The starting design was a 94-residue minibinder that lay against one edge of its target, a DUF3060 domain-containing protein from Mycobacterium.

Target sequence: MKLDGDNNTYTITGHCRRLEVFGSANRVTVDSADTISVFGDDNALIYHSGSPTINKTGNNNAVSQRSNAR

Starting binder sequence: DSPLRIIVRFEATITADGKEMRFRATATRKTEASAERFLESMARNIIEQAEDRAERTGKPATVEIKETMTPLEFDPDGVPVTDDEGINLSFAVQ

A model of the two together, with the target as the first chain:
């Protein structure tokens, strides 16, 4: 899945095998993924579970795990 | 000149083999053309995800899509004026 743009908010409930984020200042939440790649600047991604392969390119990109607090 | 703000919402649900994926995207765009390209790109992503699930499971995938555009405009008195435009789609892929 390719999420492209700037200043976007994305929420994925469920499992995404391959998640790619391009651009700047995006906010992404996903339950789980096999691969997470973030390209650009100032992007933040939160995943709830699993052990994805994480690739980050650019500046000030953050990928963090947070427990799903429903 | 002054940027127009369009609030773009894309919501989709893919169901295949008893498993559900829900996707929500929210964006702000400056033009209707840019907003339409965003929605088209998201729809393409969802259709590809659904096709991949159908191929891997050997079962049909159902797709529900809801798209909304909300242009933020101001009347002559500076009060925001908002008109929602949207569509809903439901179909299956294999």

All structures and outcomes here were computed, and none was confirmed by experiment.

The binder's second strand paired with a target strand, with binder Arg22, Arg24 and Thr26 making backbone hydrogen bonds to target Thr13, Thr11 and Thr9, respectively. The alternating binder side chains, Met21, Phe23 and Ala25, covered a largely hydrophobic patch formed by target Met1, Leu3, Tyr10 and Ile12. Farther along, binder Arg29 hydrogen-bonded to target Asn8.

The binder's first helix met the same patch through Phe38, Met42, Asn45 and Gln49, while its Asp52, Arg53 and Arg56 reached the target loop carrying His15 and Arg17. Each trial was compared with the reference, meaning the best design up to that point.

## Trial 1: position 25

The mutation p.Ala25Ser gave a predicted loss. Alanine had rested against target Tyr10, whereas the serine variant could not be placed with confidence. A hydroxyl probably suited this small nonpolar contact less well than a plain methyl group.

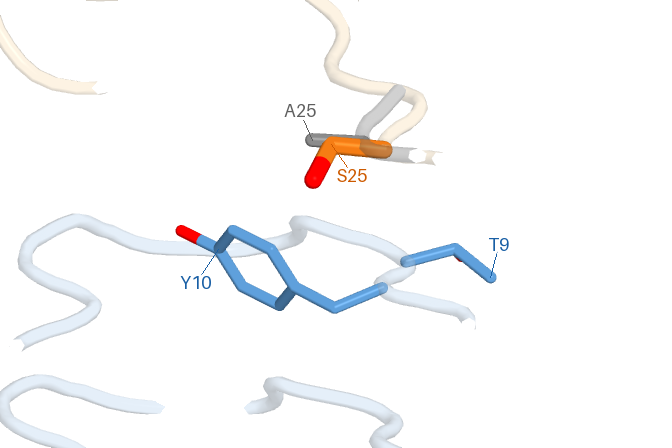
Close-up of p.Ala25Ser, with the old side chain in gray, the new one in orange, and target Thr9 and Tyr10 in blue. These views use one predicted model apiece and draw its polar contacts as dashes; the description keeps to bonds found in a majority of the models.

## Trial 2: position 23

With p.Phe23Ser, predicted affinity fell sharply. The phenyl ring had spanned target Met1, Leu3, Tyr10 and Ile12, and no reliable binding arrangement emerged with serine. Such a small, polar residue presumably left the middle of the patch uncovered.

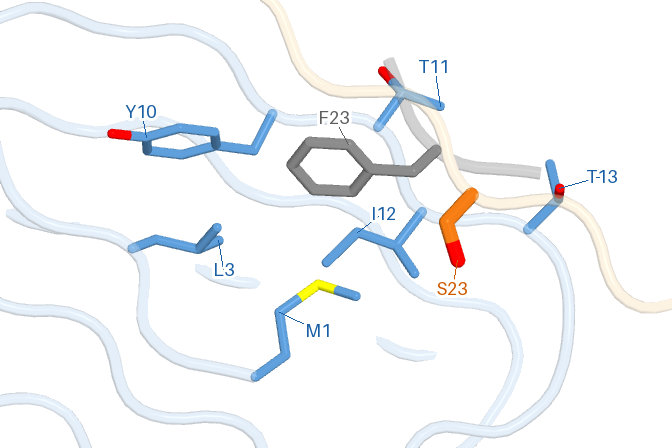
The p.Phe23Ser site with target Met1, Leu3, Tyr10 and Ile12.

## Trial 3: position 29

The p.Arg29Trp variant was a far poorer predicted binder. Arginine had hydrogen-bonded to target Asn8, but with tryptophan the whole complex became uncertain. A bulky, rigid ring may have been hard to accommodate at this polar end of the site.

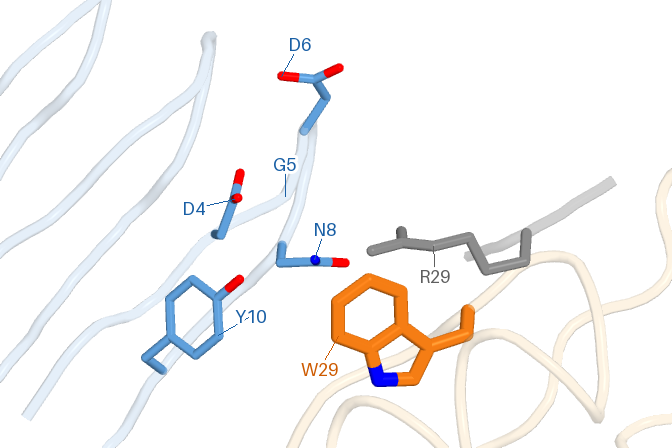
Target Asp4, Asp6, Asn8 and Tyr10 around p.Arg29Trp.

## Trial 4: position 23

Introducing p.Phe23His caused a large predicted loss. The binder, previously seated with its phenyl ring on the hydrophobic patch, no longer had a dependable placement. Histidine is aromatic but polar, which suggested that nonpolar character mattered more here than having a ring.

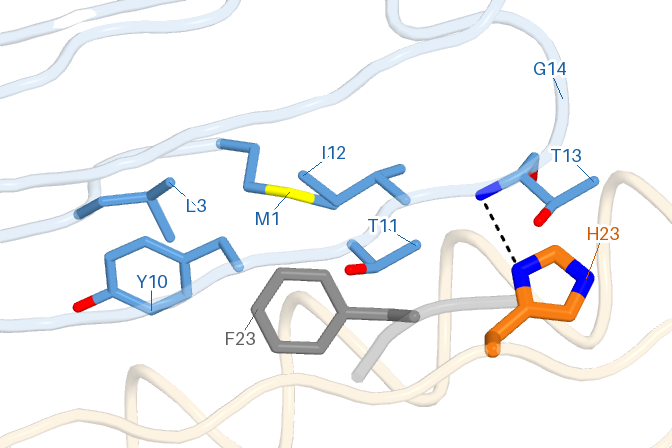
View of p.Phe23His beside target Met1, Leu3, Tyr10 and Ile12.

## Trial 5: position 53

The design carrying p.Arg53Gln was predicted to bind worse. Arginine had reached from the helix to hydrogen-bond with the backbone of target His15, whereas glutamine made no lasting contact, perhaps because it was too short. Binder Phe38 also shifted from target Tyr10 to Asn8.

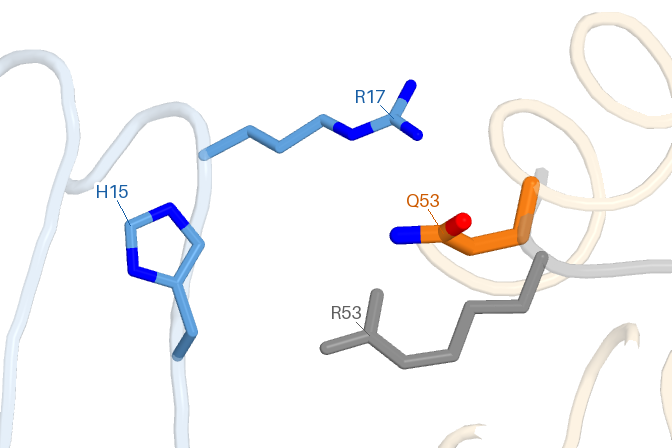
The p.Arg53Gln site with target His15 and Arg17.

## Trial 6: positions 22, 25, 38 and 52

Together, p.Arg22Lys, p.Ala25Val, p.Phe38Leu and p.Asp52Ala underperformed heavily in silico. In the reference, binder Arg22 had paired with target Thr13, binder Ala25 and Phe38 had touched target Tyr10, and binder Asp52 had formed a salt bridge with target Arg17. The variant yielded no trustworthy complex. Disturbed packing around the tyrosine or removal of the salt bridge could have contributed, but no single mutation could be blamed.

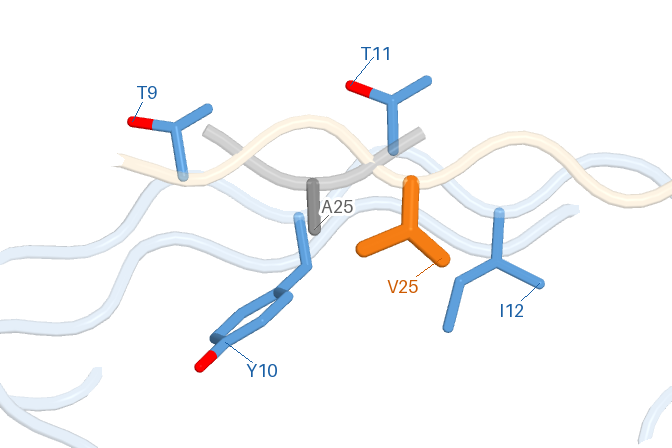
Close-up of p.Ala25Val with target Thr9, Tyr10, Thr11 and Ile12.

## Trial 7: position 23

The mutation p.Phe23Leu gave a predicted gain and entered the reference. Leucine kept the contacts with target Met1 and Ile12, although those with Leu3 and Tyr10 dropped out of this model. The contacts alone did not explain the gain; possibly a more compact hydrophobic side chain let the surrounding surfaces fit better.

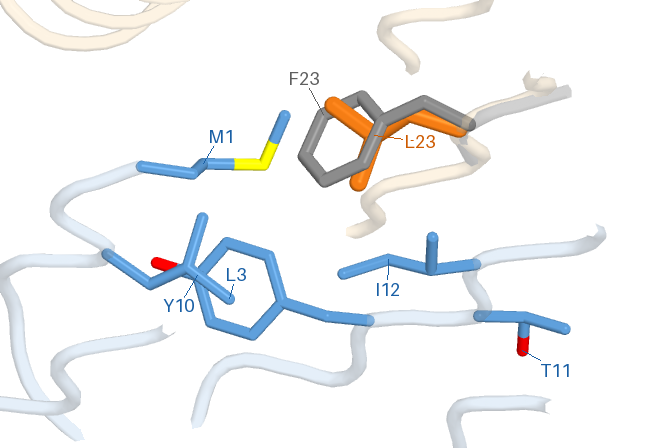
Target Met1, Leu3, Tyr10 and Ile12 around p.Phe23Leu.

## Trial 8: position 56

After p.Arg56Lys, predicted affinity fell. Both side chains lay against target Arg17 and brought a positive charge close to it, so the contacts showed no clear cause. Two arginines can stack their flat guanidinium groups despite their like charges, an option that lysine may have removed.

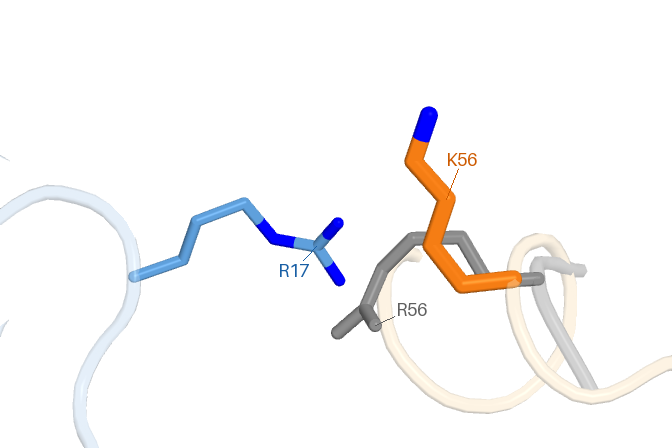
View of p.Arg56Lys beside target Arg17.

## Trial 9: position 83

The charge reversal p.Asp83Arg left predicted binding about the same and was not kept. Neither residue engaged the target steadily from this binder loop, which probably explained the indifference. Binder Asn45 stopped packing against target Lys2, at no evident cost.

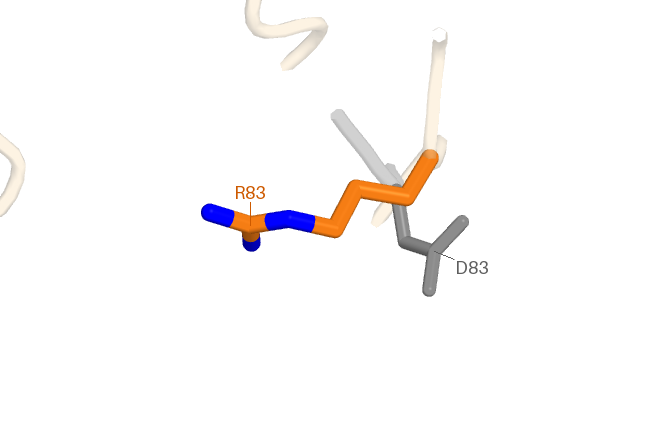
Close-up of p.Asp83Arg, with no target residue near enough to be drawn.

## Trial 10: position 29

The p.Arg29Lys variant was a better predicted binder and became the reference, retaining Leu23. Arginine's hydrogen bond to target Asn8 disappeared, and lysine found no steady partner, leaving the gain unexplained by contacts. Taken with the tryptophan result, this suggested that a slender, flexible, polar side chain suited the position even without that bond.

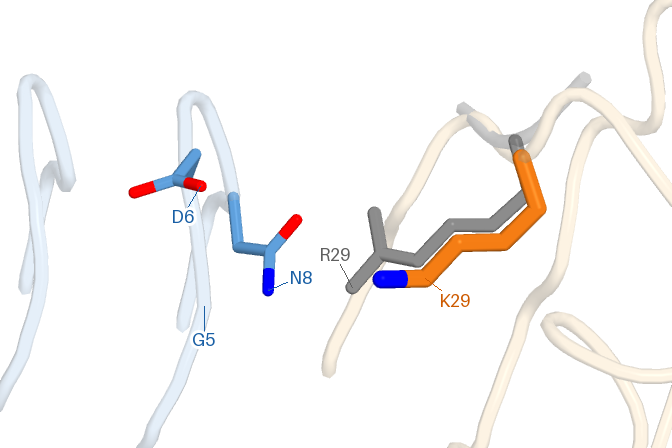
The p.Arg29Lys site with target Gly5, Asp6 and Asn8.

## Trial 11: position 53

Repeated on the updated reference, p.Arg53Gln again produced a predicted loss. The hydrogen bond to the backbone of target His15 vanished, and a new contact between binder Met21 and target Cys16 did not make up the difference. Agreement between two backgrounds strengthened the case for arginine's reach or charge.

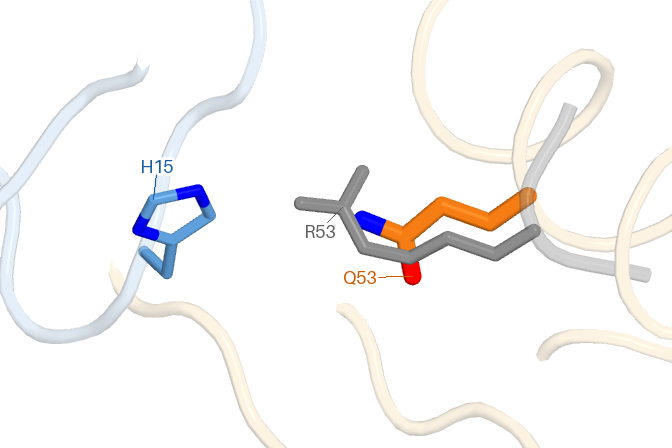
View of p.Arg53Gln beside target His15.

## Trial 12: positions 23, 25, 46 and 53

A design combining p.Leu23His, p.Ala25Leu, p.Ile46Arg and p.Arg53Tyr was predicted to bind far worse. Its placement on the target was unresolved. Previously, binder Leu23 and Ala25 had covered the hydrophobic patch, binder Ile46 had grazed target Met1, and binder Arg53 had bonded to target His15. Histidine at position 23 had already fared badly alone, but added bulk, a charge near the patch and the removal of Arg53 were also plausible causes.

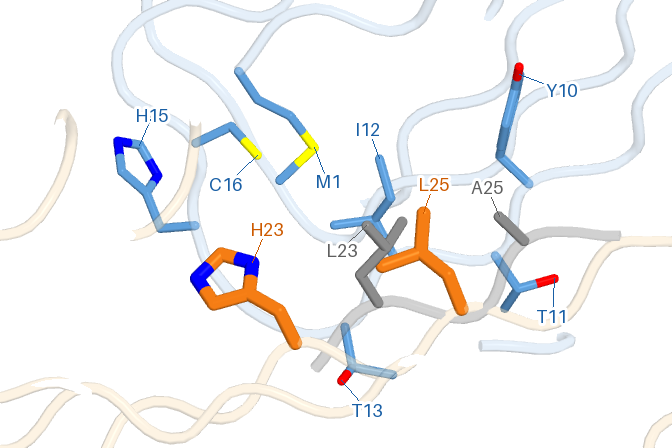
Close-up of p.Leu23His and p.Ala25Leu with target Met1, Tyr10, Ile12 and nearby residues.

## Trial 13: position 21

With p.Met21Gln came a large predicted loss. Methionine had packed against target Met1 and Ile12; glutamine instead hydrogen-bonded to the backbone of target His15. Binder Arg53 lost its own bond to that backbone, and binder Asn45 left target Met1. The new polar contact was apparently a poor exchange for hydrophobic cover.

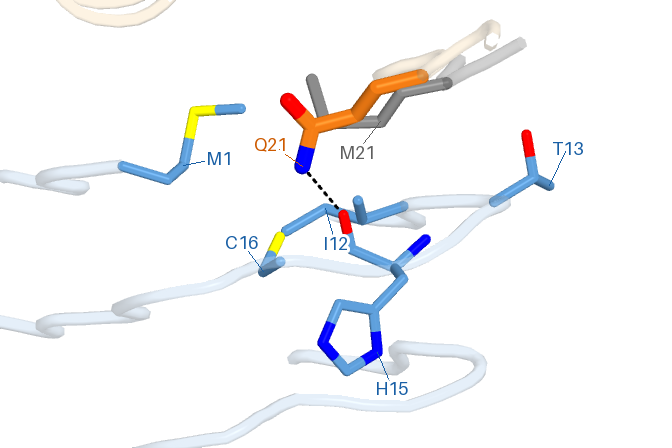
Target Met1, Ile12, His15 and Cys16 around p.Met21Gln.

## Trial 14: position 38

The p.Phe38Gln variant underperformed the reference in silico. Phenylalanine had only brushed target Asp4, Asn8 and Tyr10, while glutamine hydrogen-bonded to Asn8 and the Asp4 backbone. Binder Leu23, Ala27 and Lys29 also gained contacts, although binder Asn45 lost its packing against target Met1. Polar groups must shed water to bond across an interface, and these new bonds may not have repaid that cost.

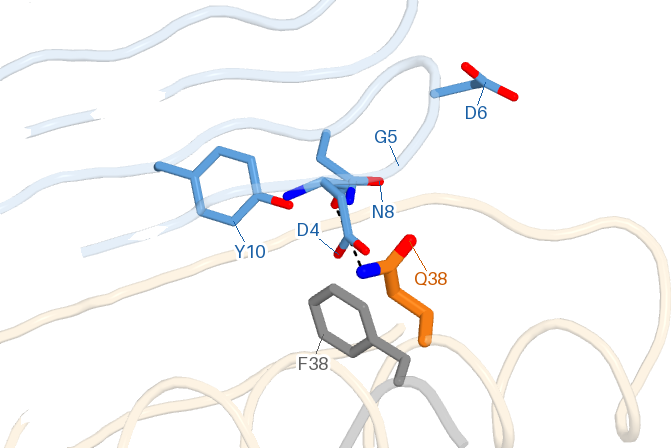
The p.Phe38Gln site with target Asp4, Asn8 and Tyr10.

## Trial 15: position 27

After p.Ala27Gly, predicted affinity was essentially unchanged, and the reference kept alanine. The alanine had made glancing contact with target Asn8, as glycine did with Asn7 and Asn8. Binder Lys29 gained a hydrogen bond to target Asn8, and binder Phe38 packed against it. Either these contacts were worth little or they offset glycine's greater flexibility in a strand.

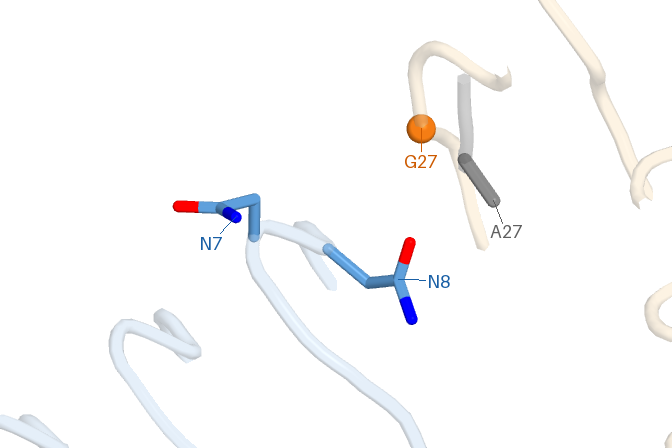
View of p.Ala27Gly beside target Asn7 and Asn8.

## Trial 16: position 49

With p.Gln49Tyr, predicted affinity rose, and Tyr49 joined Leu23 and Lys29 in the reference. Tyrosine preserved glutamine's contact with target Met1, added packing against Cys16 and hydrogen-bonded to the Arg17 backbone. Binder Met21 exchanged target Met1 for His15 and Cys16, while binder Ile46 replaced Asn45 against that methionine. Broader coverage of the target loop seemingly outweighed the loss of binder Arg53's bond to target His15.

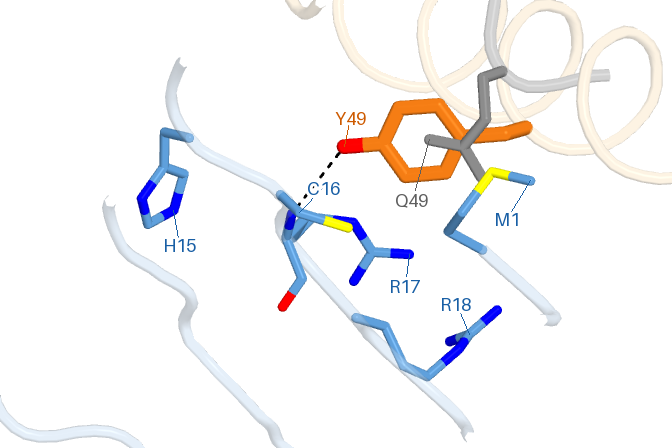
Target Met1, His15, Cys16 and Arg17 around p.Gln49Tyr.

## Trial 17: position 23

The mutation p.Leu23Met made a much poorer predicted binder. Both residues touched target Ile12. Elsewhere, binder Met21 traded target His15 for Met1, and binder Arg53 no longer lay near target Arg17. These modest shifts did not account for so large a loss. Hydrophobicity alone seemed insufficient, and leucine's branched, less flexible shape may have mattered.

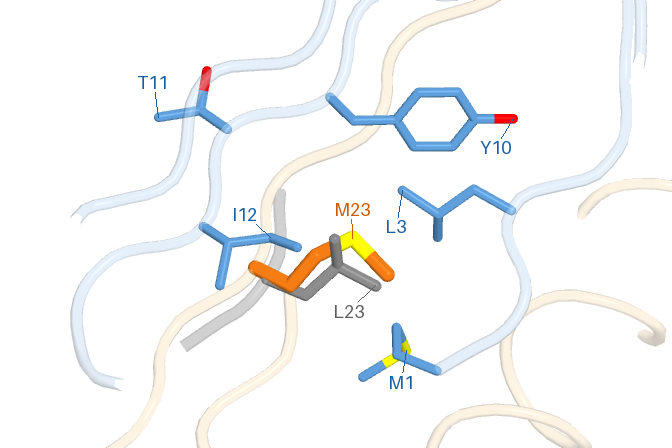
The p.Leu23Met site with target Met1, Leu3, Tyr10 and Ile12.

## Trial 18: position 24

The p.Arg24Lys variant performed about as well as the reference in silico and was not adopted. Lysine maintained the hydrogen bond to target Thr11. Because that bond joined two backbones, it probably depended little on which long, basic side chain was attached.

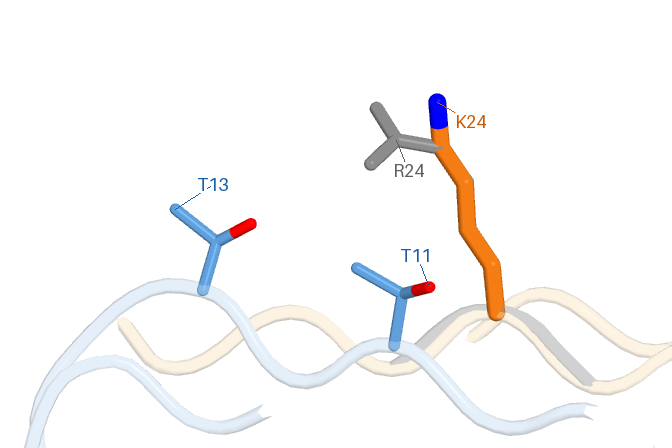
View of p.Arg24Lys beside target Thr11 and Thr13.

## Trial 19: positions 24, 49, 78 and 86

The combination of p.Arg24Lys, p.Tyr49Glu, p.Gly78Val and p.Gly86Glu outperformed the reference in silico, and all four mutations were kept. Binder Glu49 gave up tyrosine's contacts with target Cys16 and Arg17, but still packed against Met1 and now hydrogen-bonded to its backbone. Binder Arg53 recovered its bond to target His15 and was no longer close to the like charge of target Arg17, while binder Met21 lost its His15 contact.

Binder Lys24 preserved the strand pairing, and neither position 78 nor 86 touched the target steadily before or after. An acidic residue at position 49 plausibly suited the target's nearby chain start and basic loop, but its contribution was not isolated.

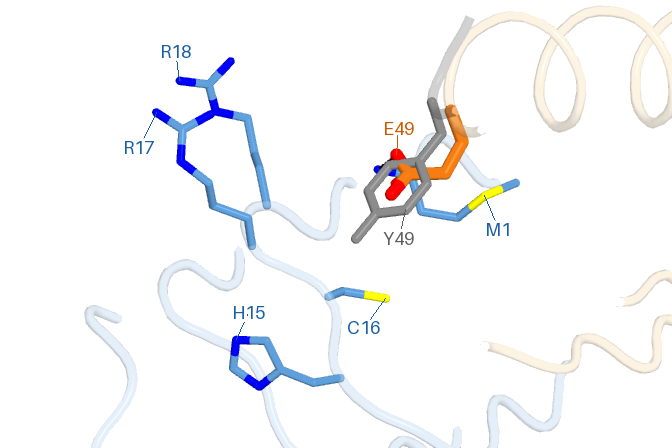
Close-up of p.Tyr49Glu with target Met1, His15, Cys16, Arg17 and Arg18.

## The resulting design

The best design overall came from trial 19 and was predicted to bind far better than the start, in a confidently modelled complex. Relative to the starting sequence, it carried p.Phe23Leu, p.Arg24Lys, p.Arg29Lys, p.Gln49Glu, p.Gly78Val and p.Gly86Glu.

Final binder sequence: DSPLRIIVRFEATITADGKEMRLKATATKKTEASAERFLESMARNIIEEAEDRAERTGKPATVEIKETMTPLEFDPDVVPVTDDEEINLSFAVQ

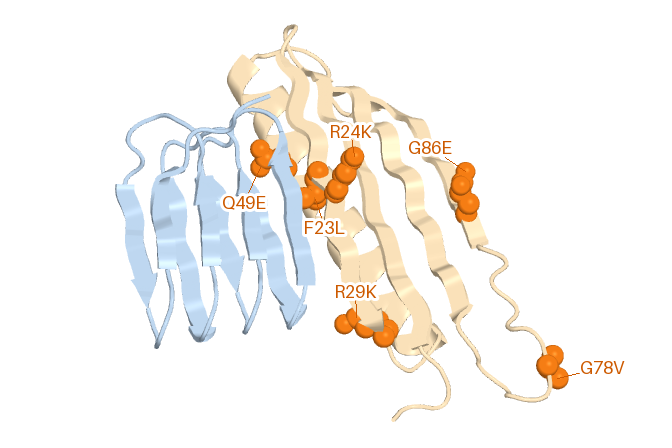
The whole final complex, with the target in pale blue, the binder in pale orange, and side chains that differ from the start as orange spheres.

The predictions favored a binder strand paired through the backbone at positions 22, 24 and 26 with target Thr13, Thr11 and Thr9. Beside those bonds, they favored well-fitted nonpolar side chains over target Leu3, Tyr10 and Ile12: methionine at binder position 21, leucine at 23 and alanine at 25. At position 29, lysine was preferred to arginine, and tryptophan was poorly tolerated.

On the binder helix, Met42 and Ile46 completed the hydrophobic cover and Asn45 bonded to the backbone of target Lys2, although none was tested alone. The predictions preferred phenylalanine to glutamine at 38, and arginine at both 53 and 56, facing target His15 and Arg17. Position 49 did well with side chains that both packed against target Met1 and bonded to the target backbone, namely tyrosine or, alongside other mutations, glutamate.

Above all, the predictions argued against polar replacements at binder positions 21, 23 and 25, against treating leucine and methionine as interchangeable at 23, and against giving up hydrophobic cover of the central patch merely to add hydrogen bonds.